Engineer: An acidic aspartate sits among the helix residues of our site on an archaeal class I SAM-dependent methyltransferase, and the binder facing it is a nanobody.

The target sequence is MDYDIIFNSYNSLHEEEQLKKLDLISAFLKVNKSDKLLDIGSGTGISTDFFDCFSVGIDPSFNMLRLSKGYRINAFAESLPFKDNSFDIILALTSIHNFNNVDLAIEEIKRISKTNSKIVITLLKKSPKFSSIKKKLLSNFKFKTLEEERDVIFYKI

The starting nanobody is EVQLQESGGGLVQAGGSLRLSCAASGSDFSLLMFGWYRQAPGKQREVVAVISISGYTAYVDSVKGRFTISRDNAKNTVYLQMNSLKPEDTAVYYCNVQEFGDNGGEEWGKGTLVTVSS

How do they meet?

Analyst: All structures and binding effects here are computed from a model of the interface, not measured. Numbering runs sequentially along each chain, without an antibody scheme.

That aspartate is the target's Asp23, which hydrogen-bonds to the binder's Ser52 and Ser54 in CDR2. The binder's Tyr56 and Met33 lie along the same helix. On a target strand, Leu146 meets the binder's Val47 and Val50, while Glu147 pairs with Tyr59 and forms a salt bridge with Lys64. Each design is compared with the reference, the best so far, initially this starting nanobody.

Engineer: What does Y56F do in CDR2?

Analyst: Predicted binding is essentially unchanged, so the reference stays. Phenylalanine rests against the target's Lys20, Asp23 and Leu24 just as tyrosine does, suggesting that the hydroxyl adds little.

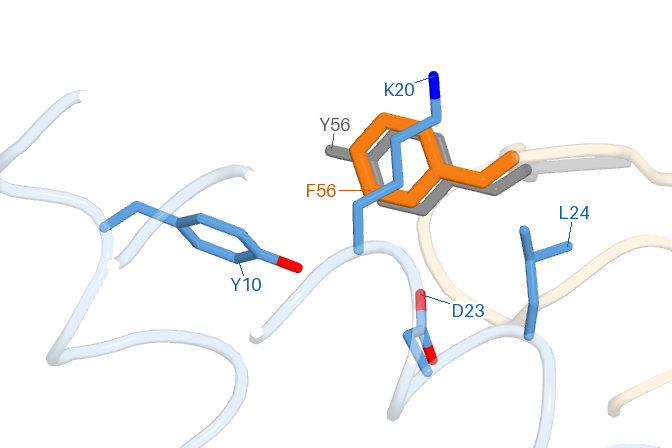
Y56F beside target Lys20, Asp23 and Leu24, with the old side chain gray, the new one orange and target residues blue. Here and below, any dashes link polar atoms that lie close in one sampled model; a bond that most other predictions lack is treated as absent in the text.

Engineer: And G104D in CDR3?

Analyst: The modelled interface improves, and this becomes the reference. Neither glycine nor aspartate keeps a steady contact with the target. Elsewhere, the binder's Glu106 gains a salt bridge to target Lys30, and its Asp102 no longer lies near the like-charged target Asp52. The binder's Arg45 loses a backbone hydrogen bond to Lys144, and Val47 loses contact with Tyr155. The benefit may be indirect, through a repositioned loop.

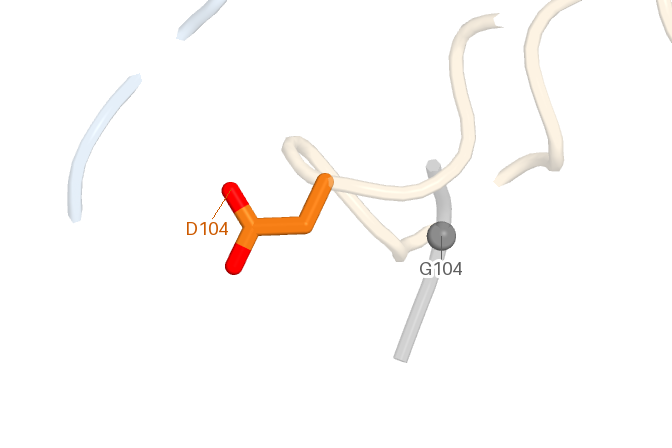
G104D, with the old binder laid onto the new pose and no target residue close enough to draw.

Engineer: What about A58N in CDR2?

Analyst: It is predicted to impair binding severely. Alanine sits against the target's Glu148, but with asparagine the model finds no reliable placement for the nanobody. There may be too little room for a larger, polar group.

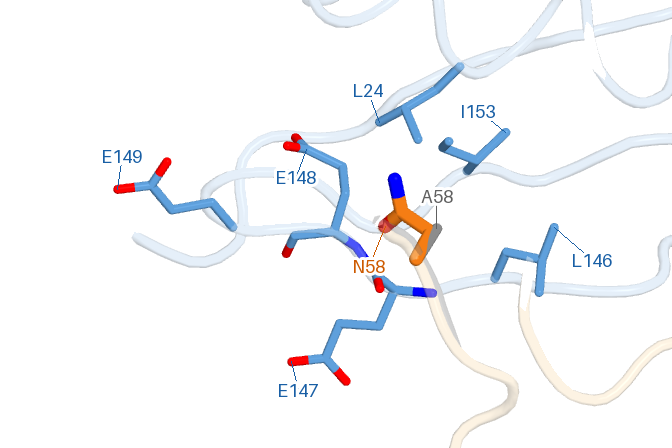
A58N laid onto the reference pose, near target Leu24, Leu146, Glu147 and Glu148.

Engineer: How does G105R fare in CDR3?

Analyst: We expect a weaker binder. Neither residue touches the target consistently, and the only gain is between the binder's Ala58 and target Leu24. The contacts don't explain the decline.

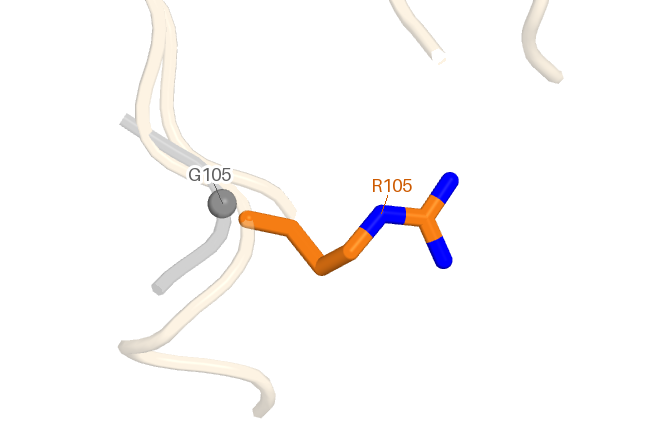
G105R, with no target residue near enough to draw.

Engineer: What happens with Q98R, also in CDR3?

Analyst: This is predicted to improve binding, and it joins G104D in the reference. Glutamine only grazes the target's Ala27 and Lys30, whereas arginine lies against both. Its longer side chain plausibly fills that space, enough to outweigh losing the salt bridge between binder Glu106 and target Lys30.

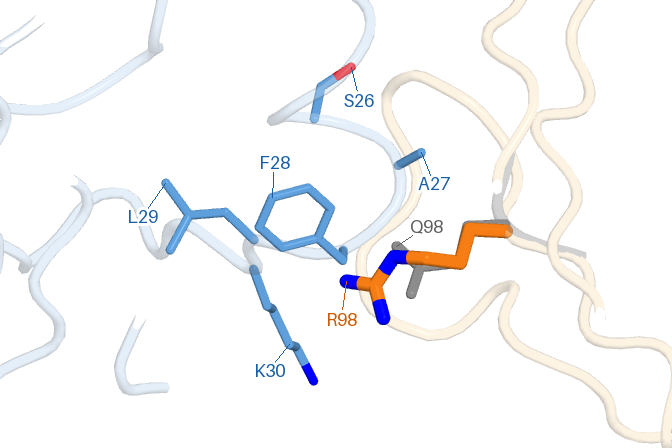
Q98R beside target Ala27, Phe28 and Lys30.

Engineer: What does R98G do at that position?

Analyst: The modelled interface deteriorates sharply. Glycine has no side chain to replace arginine's contact with target Ala27 and Lys30, and no dependable bound arrangement emerges.

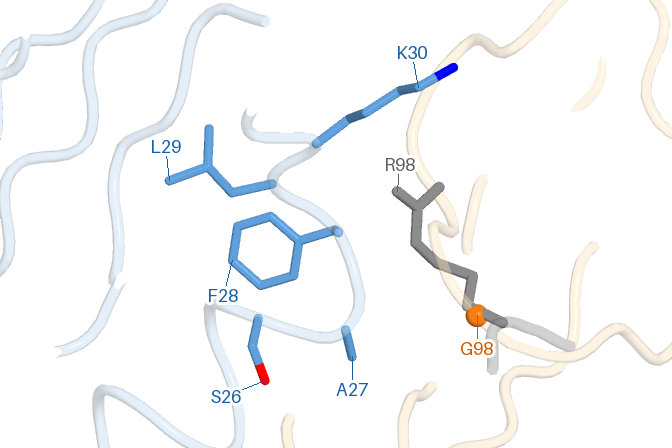
R98G near target Ala27, Phe28 and Lys30.

Engineer: And R98I?

Analyst: A much weaker binder is expected, again with its position on the target uncertain. Isoleucine is hydrophobic but shorter, and branches close to the backbone, so it may be unable to follow arginine's path to Ala27 and Lys30.

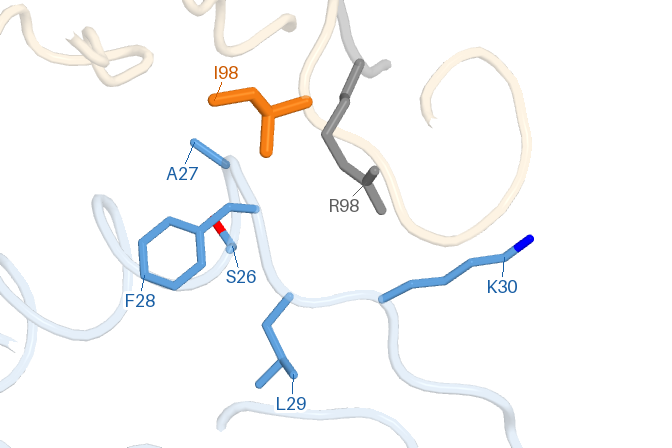
R98I laid onto the reference pose, near target Ala27, Phe28 and Lys30.

Engineer: How does Y56Q compare?

Analyst: The modelled interface is about as good as before, and the reference keeps tyrosine. Glutamine retains contact with target Lys20 and Leu24 but not Asp23, while the binder's Val50 shifts from Leu146 to Leu24. Even the aromatic ring seems dispensable, provided a side chain still covers this patch.

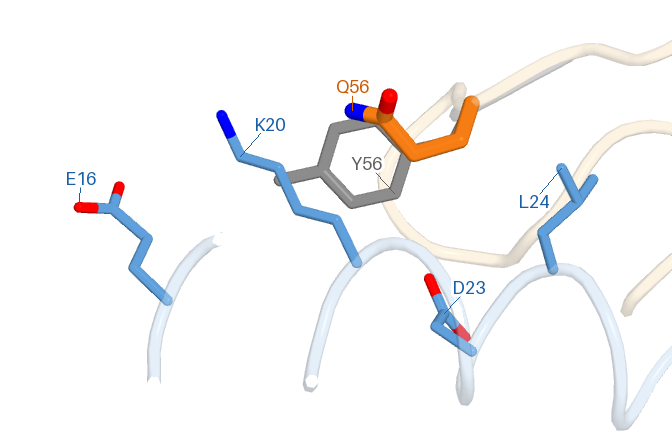
Y56Q beside target Glu16, Lys20, Asp23 and Leu24.

Engineer: What comes of A58W?

Analyst: Predicted binding is heavily impaired. The largest side chain replaces a methyl group that touches target Glu148, and the model cannot settle on a complex. Crowding is a likely cause.

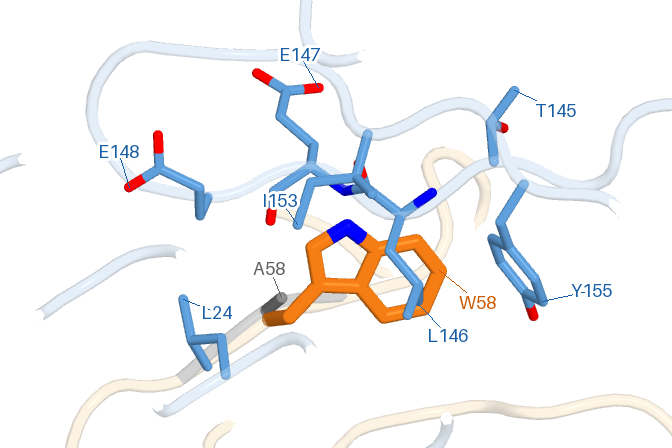
A58W laid onto the reference pose, near target Leu24, Leu146, Glu148 and Tyr155.

Engineer: What about S54D in CDR2?

Analyst: The modelled interface deteriorates. Serine hydrogen-bonds to target Asp23 through both its backbone and its side chain. Aspartate loses those bonds and puts one negative charge beside another, which probably accounts for the result. The binder's Tyr56 also loses contact with Asp23.

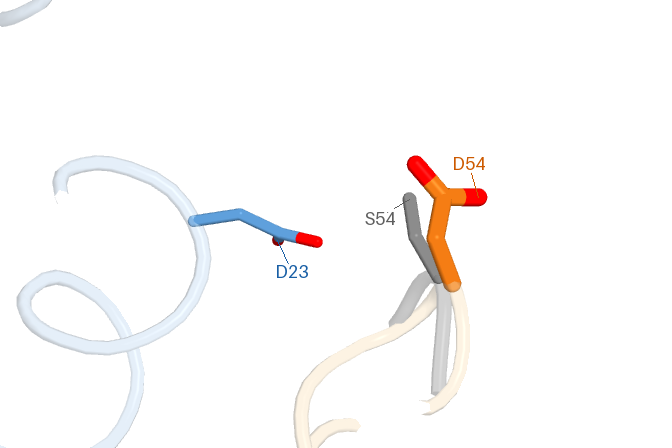
S54D next to target Asp23.

Engineer: And Y59F, further along CDR2?

Analyst: It makes little difference to predicted binding and isn't carried forward. The hydrogen bond to target Glu147 runs from backbone to backbone, so it survives removal of the hydroxyl. The binder's Tyr56 slips off Asp23 without evident cost.

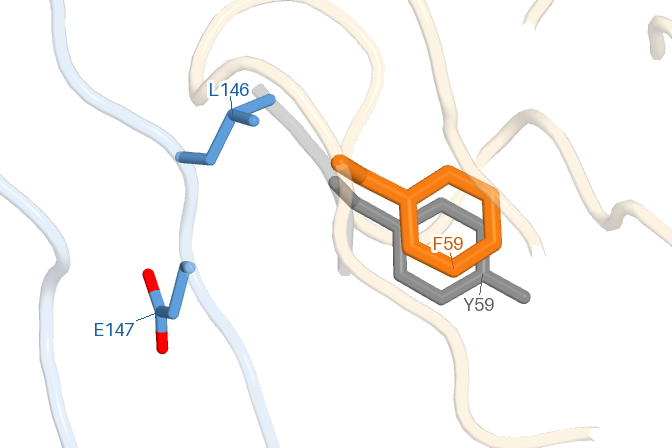
Y59F beside target Leu146 and Glu147.

Engineer: What is the effect of R98E?

Analyst: It is predicted to impair binding greatly. Arginine's contacts with target Ala27 and Lys30 give way to a complex the model cannot place with confidence. An acid might seem suited to a nearby lysine, but glutamate may lack the reach, and it adds negative charge to an already acidic CDR3.

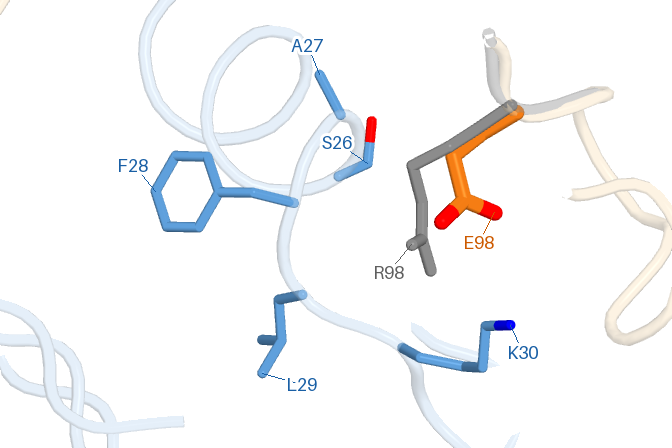
R98E near target Ala27, Phe28 and Lys30.

Engineer: And R98T?

Analyst: This design is expected to be a weaker binder. Threonine hydrogen-bonds to the backbone of target Ala27, but loses arginine's snug fit against Ala27 and Lys30. The polar contact apparently compensates only in part.

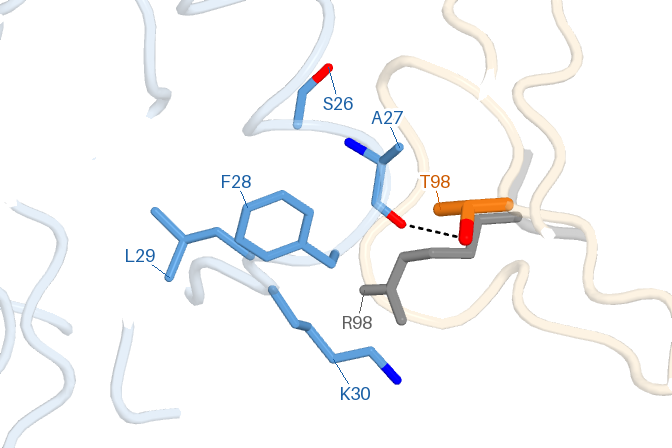
R98T beside target Ala27, Phe28 and Lys30.

Engineer: How does A58H do?

Analyst: The modelled interface deteriorates badly. Histidine yields no trustworthy placement, so there are no new contacts to read. Like asparagine and tryptophan, it may not fit where alanine meets target Glu148.

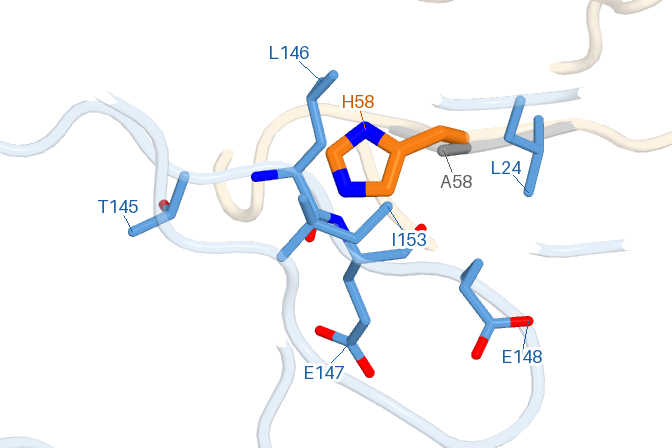
A58H laid onto the reference pose, near target Leu24, Leu146, Glu147 and Glu148.

Engineer: What does Y59H change?

Analyst: Predicted binding holds about level, and tyrosine stays. Histidine preserves the backbone bond to target Glu147 and also leans against that residue, with no clear benefit. As with phenylalanine, the main chain seems to do the work.

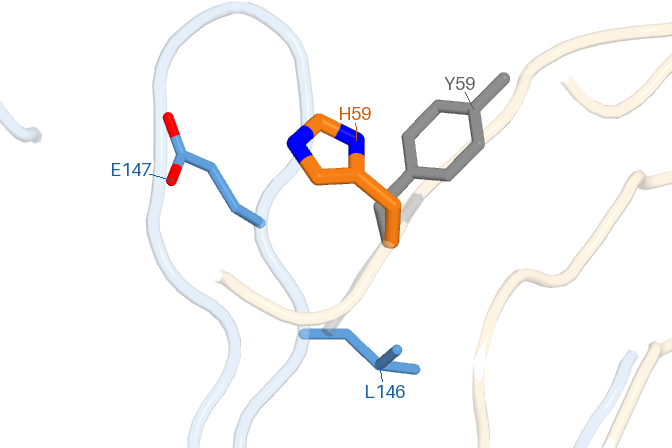
Y59H beside target Leu146 and Glu147.

Engineer: And A58I?

Analyst: We expect a far weaker binder. Replacing alanine beside target Glu148 again leaves the binding arrangement unresolved. Polar, aromatic and aliphatic replacements all do this, which points to size as the shared problem.

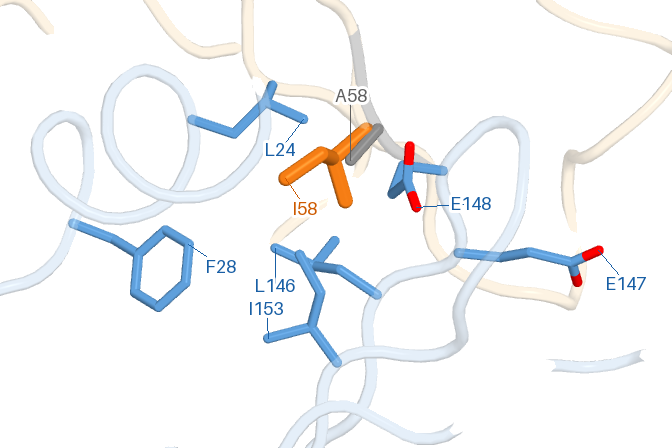
A58I laid onto the reference pose, near target Leu24, Phe28, Leu146 and Glu148.

Engineer: What happens with M33Y in CDR1?

Analyst: The modelled interface improves greatly, making this the new reference. Methionine touches the target's Ser26 and Ala27. Tyrosine keeps those contacts and extends to Asp23, resting against it and forming a hydrogen bond. The binder's Val50 also gains contact with Ala27, and Arg98 with Phe28. A ring that covers the helix while offering a hydroxyl to the acid seems well matched here.

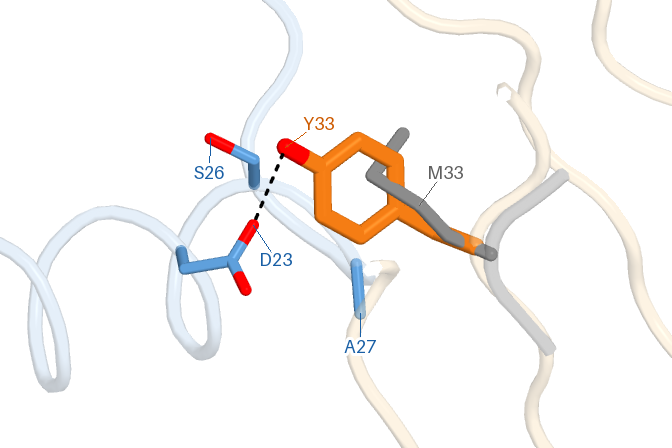
M33Y beside target Asp23, Ser26 and Ala27.

Engineer: And Y33R?

Analyst: Relative to tyrosine, it is predicted to impair binding substantially. Arginine forms a salt bridge with target Asp23 and still touches Ser26 and Ala27, but no longer nestles against Asp23. The binder's Ile53 gains a backbone hydrogen bond to Asp23, and Val47 regains Tyr155. However, its Arg98 loses Phe28, and its Asn103 loses a backbone bond to Lys30. Pairing charges apparently cannot replace the fit of the ring.

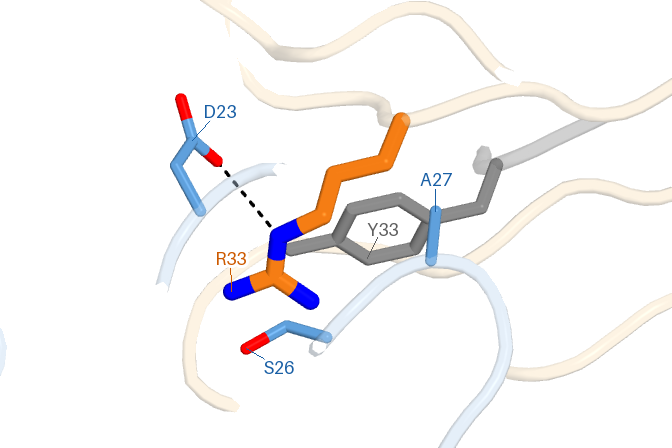
Y33R beside target Asp23, Ser26 and Ala27.

Engineer: Which design is best overall?

Analyst: The one carrying M33Y+Q98R+G104D. It is expected to be a much stronger binder than the starting nanobody, and its interface is modelled with confidence.

Its sequence is EVQLQESGGGLVQAGGSLRLSCAASGSDFSLLYFGWYRQAPGKQREVVAVISISGYTAYVDSVKGRFTISRDNAKNTVYLQMNSLKPEDTAVYYCNVREFGDNDGEEWGKGTLVTVSS

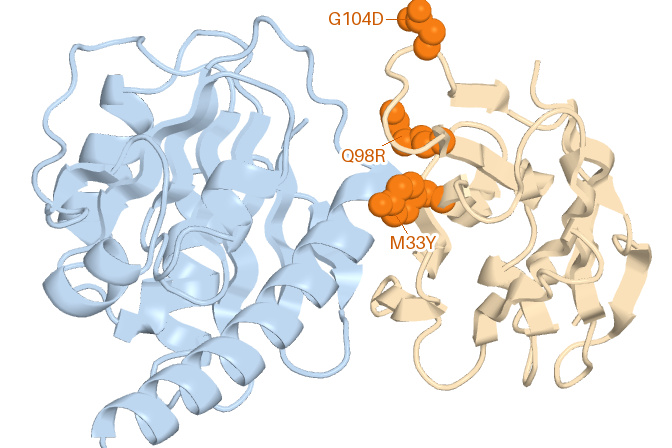
The whole final complex, with the target pale blue, the binder pale orange and side chains that differ from the start as orange spheres.

Engineer: So what does this target want from a binder?

Analyst: The predictions favor neutral hydrogen-bond donors around target Asp23, supplied by the binder's Tyr33, Ser52 and Ser54, with the tyrosine ring also covering Ser26 and Ala27. At binder position 98 they favor arginine, which in the final design lies against target Ala27 and Phe28 and bonds to the backbone of Ala27. Aspartate is preferred to glycine at binder position 104, though it makes no steady contact.

Along the target's strand, the model keeps Val47 and Val50 against Leu146 and Lys64 paired with Glu147, although no substitution tests them. It favors a small alanine at binder position 58, between target Leu24 and Glu148. Positions 56 and 59 are more forgiving: the first accepts phenylalanine or glutamine against the helix, and the second accepts other rings while its backbone bonds to Glu147.

On the binder, the predictions argue against added bulk at 58, an acid at 54, shorter side chains at 98, arginine at 105, and trading the tyrosine at 33 for arginine's salt bridge.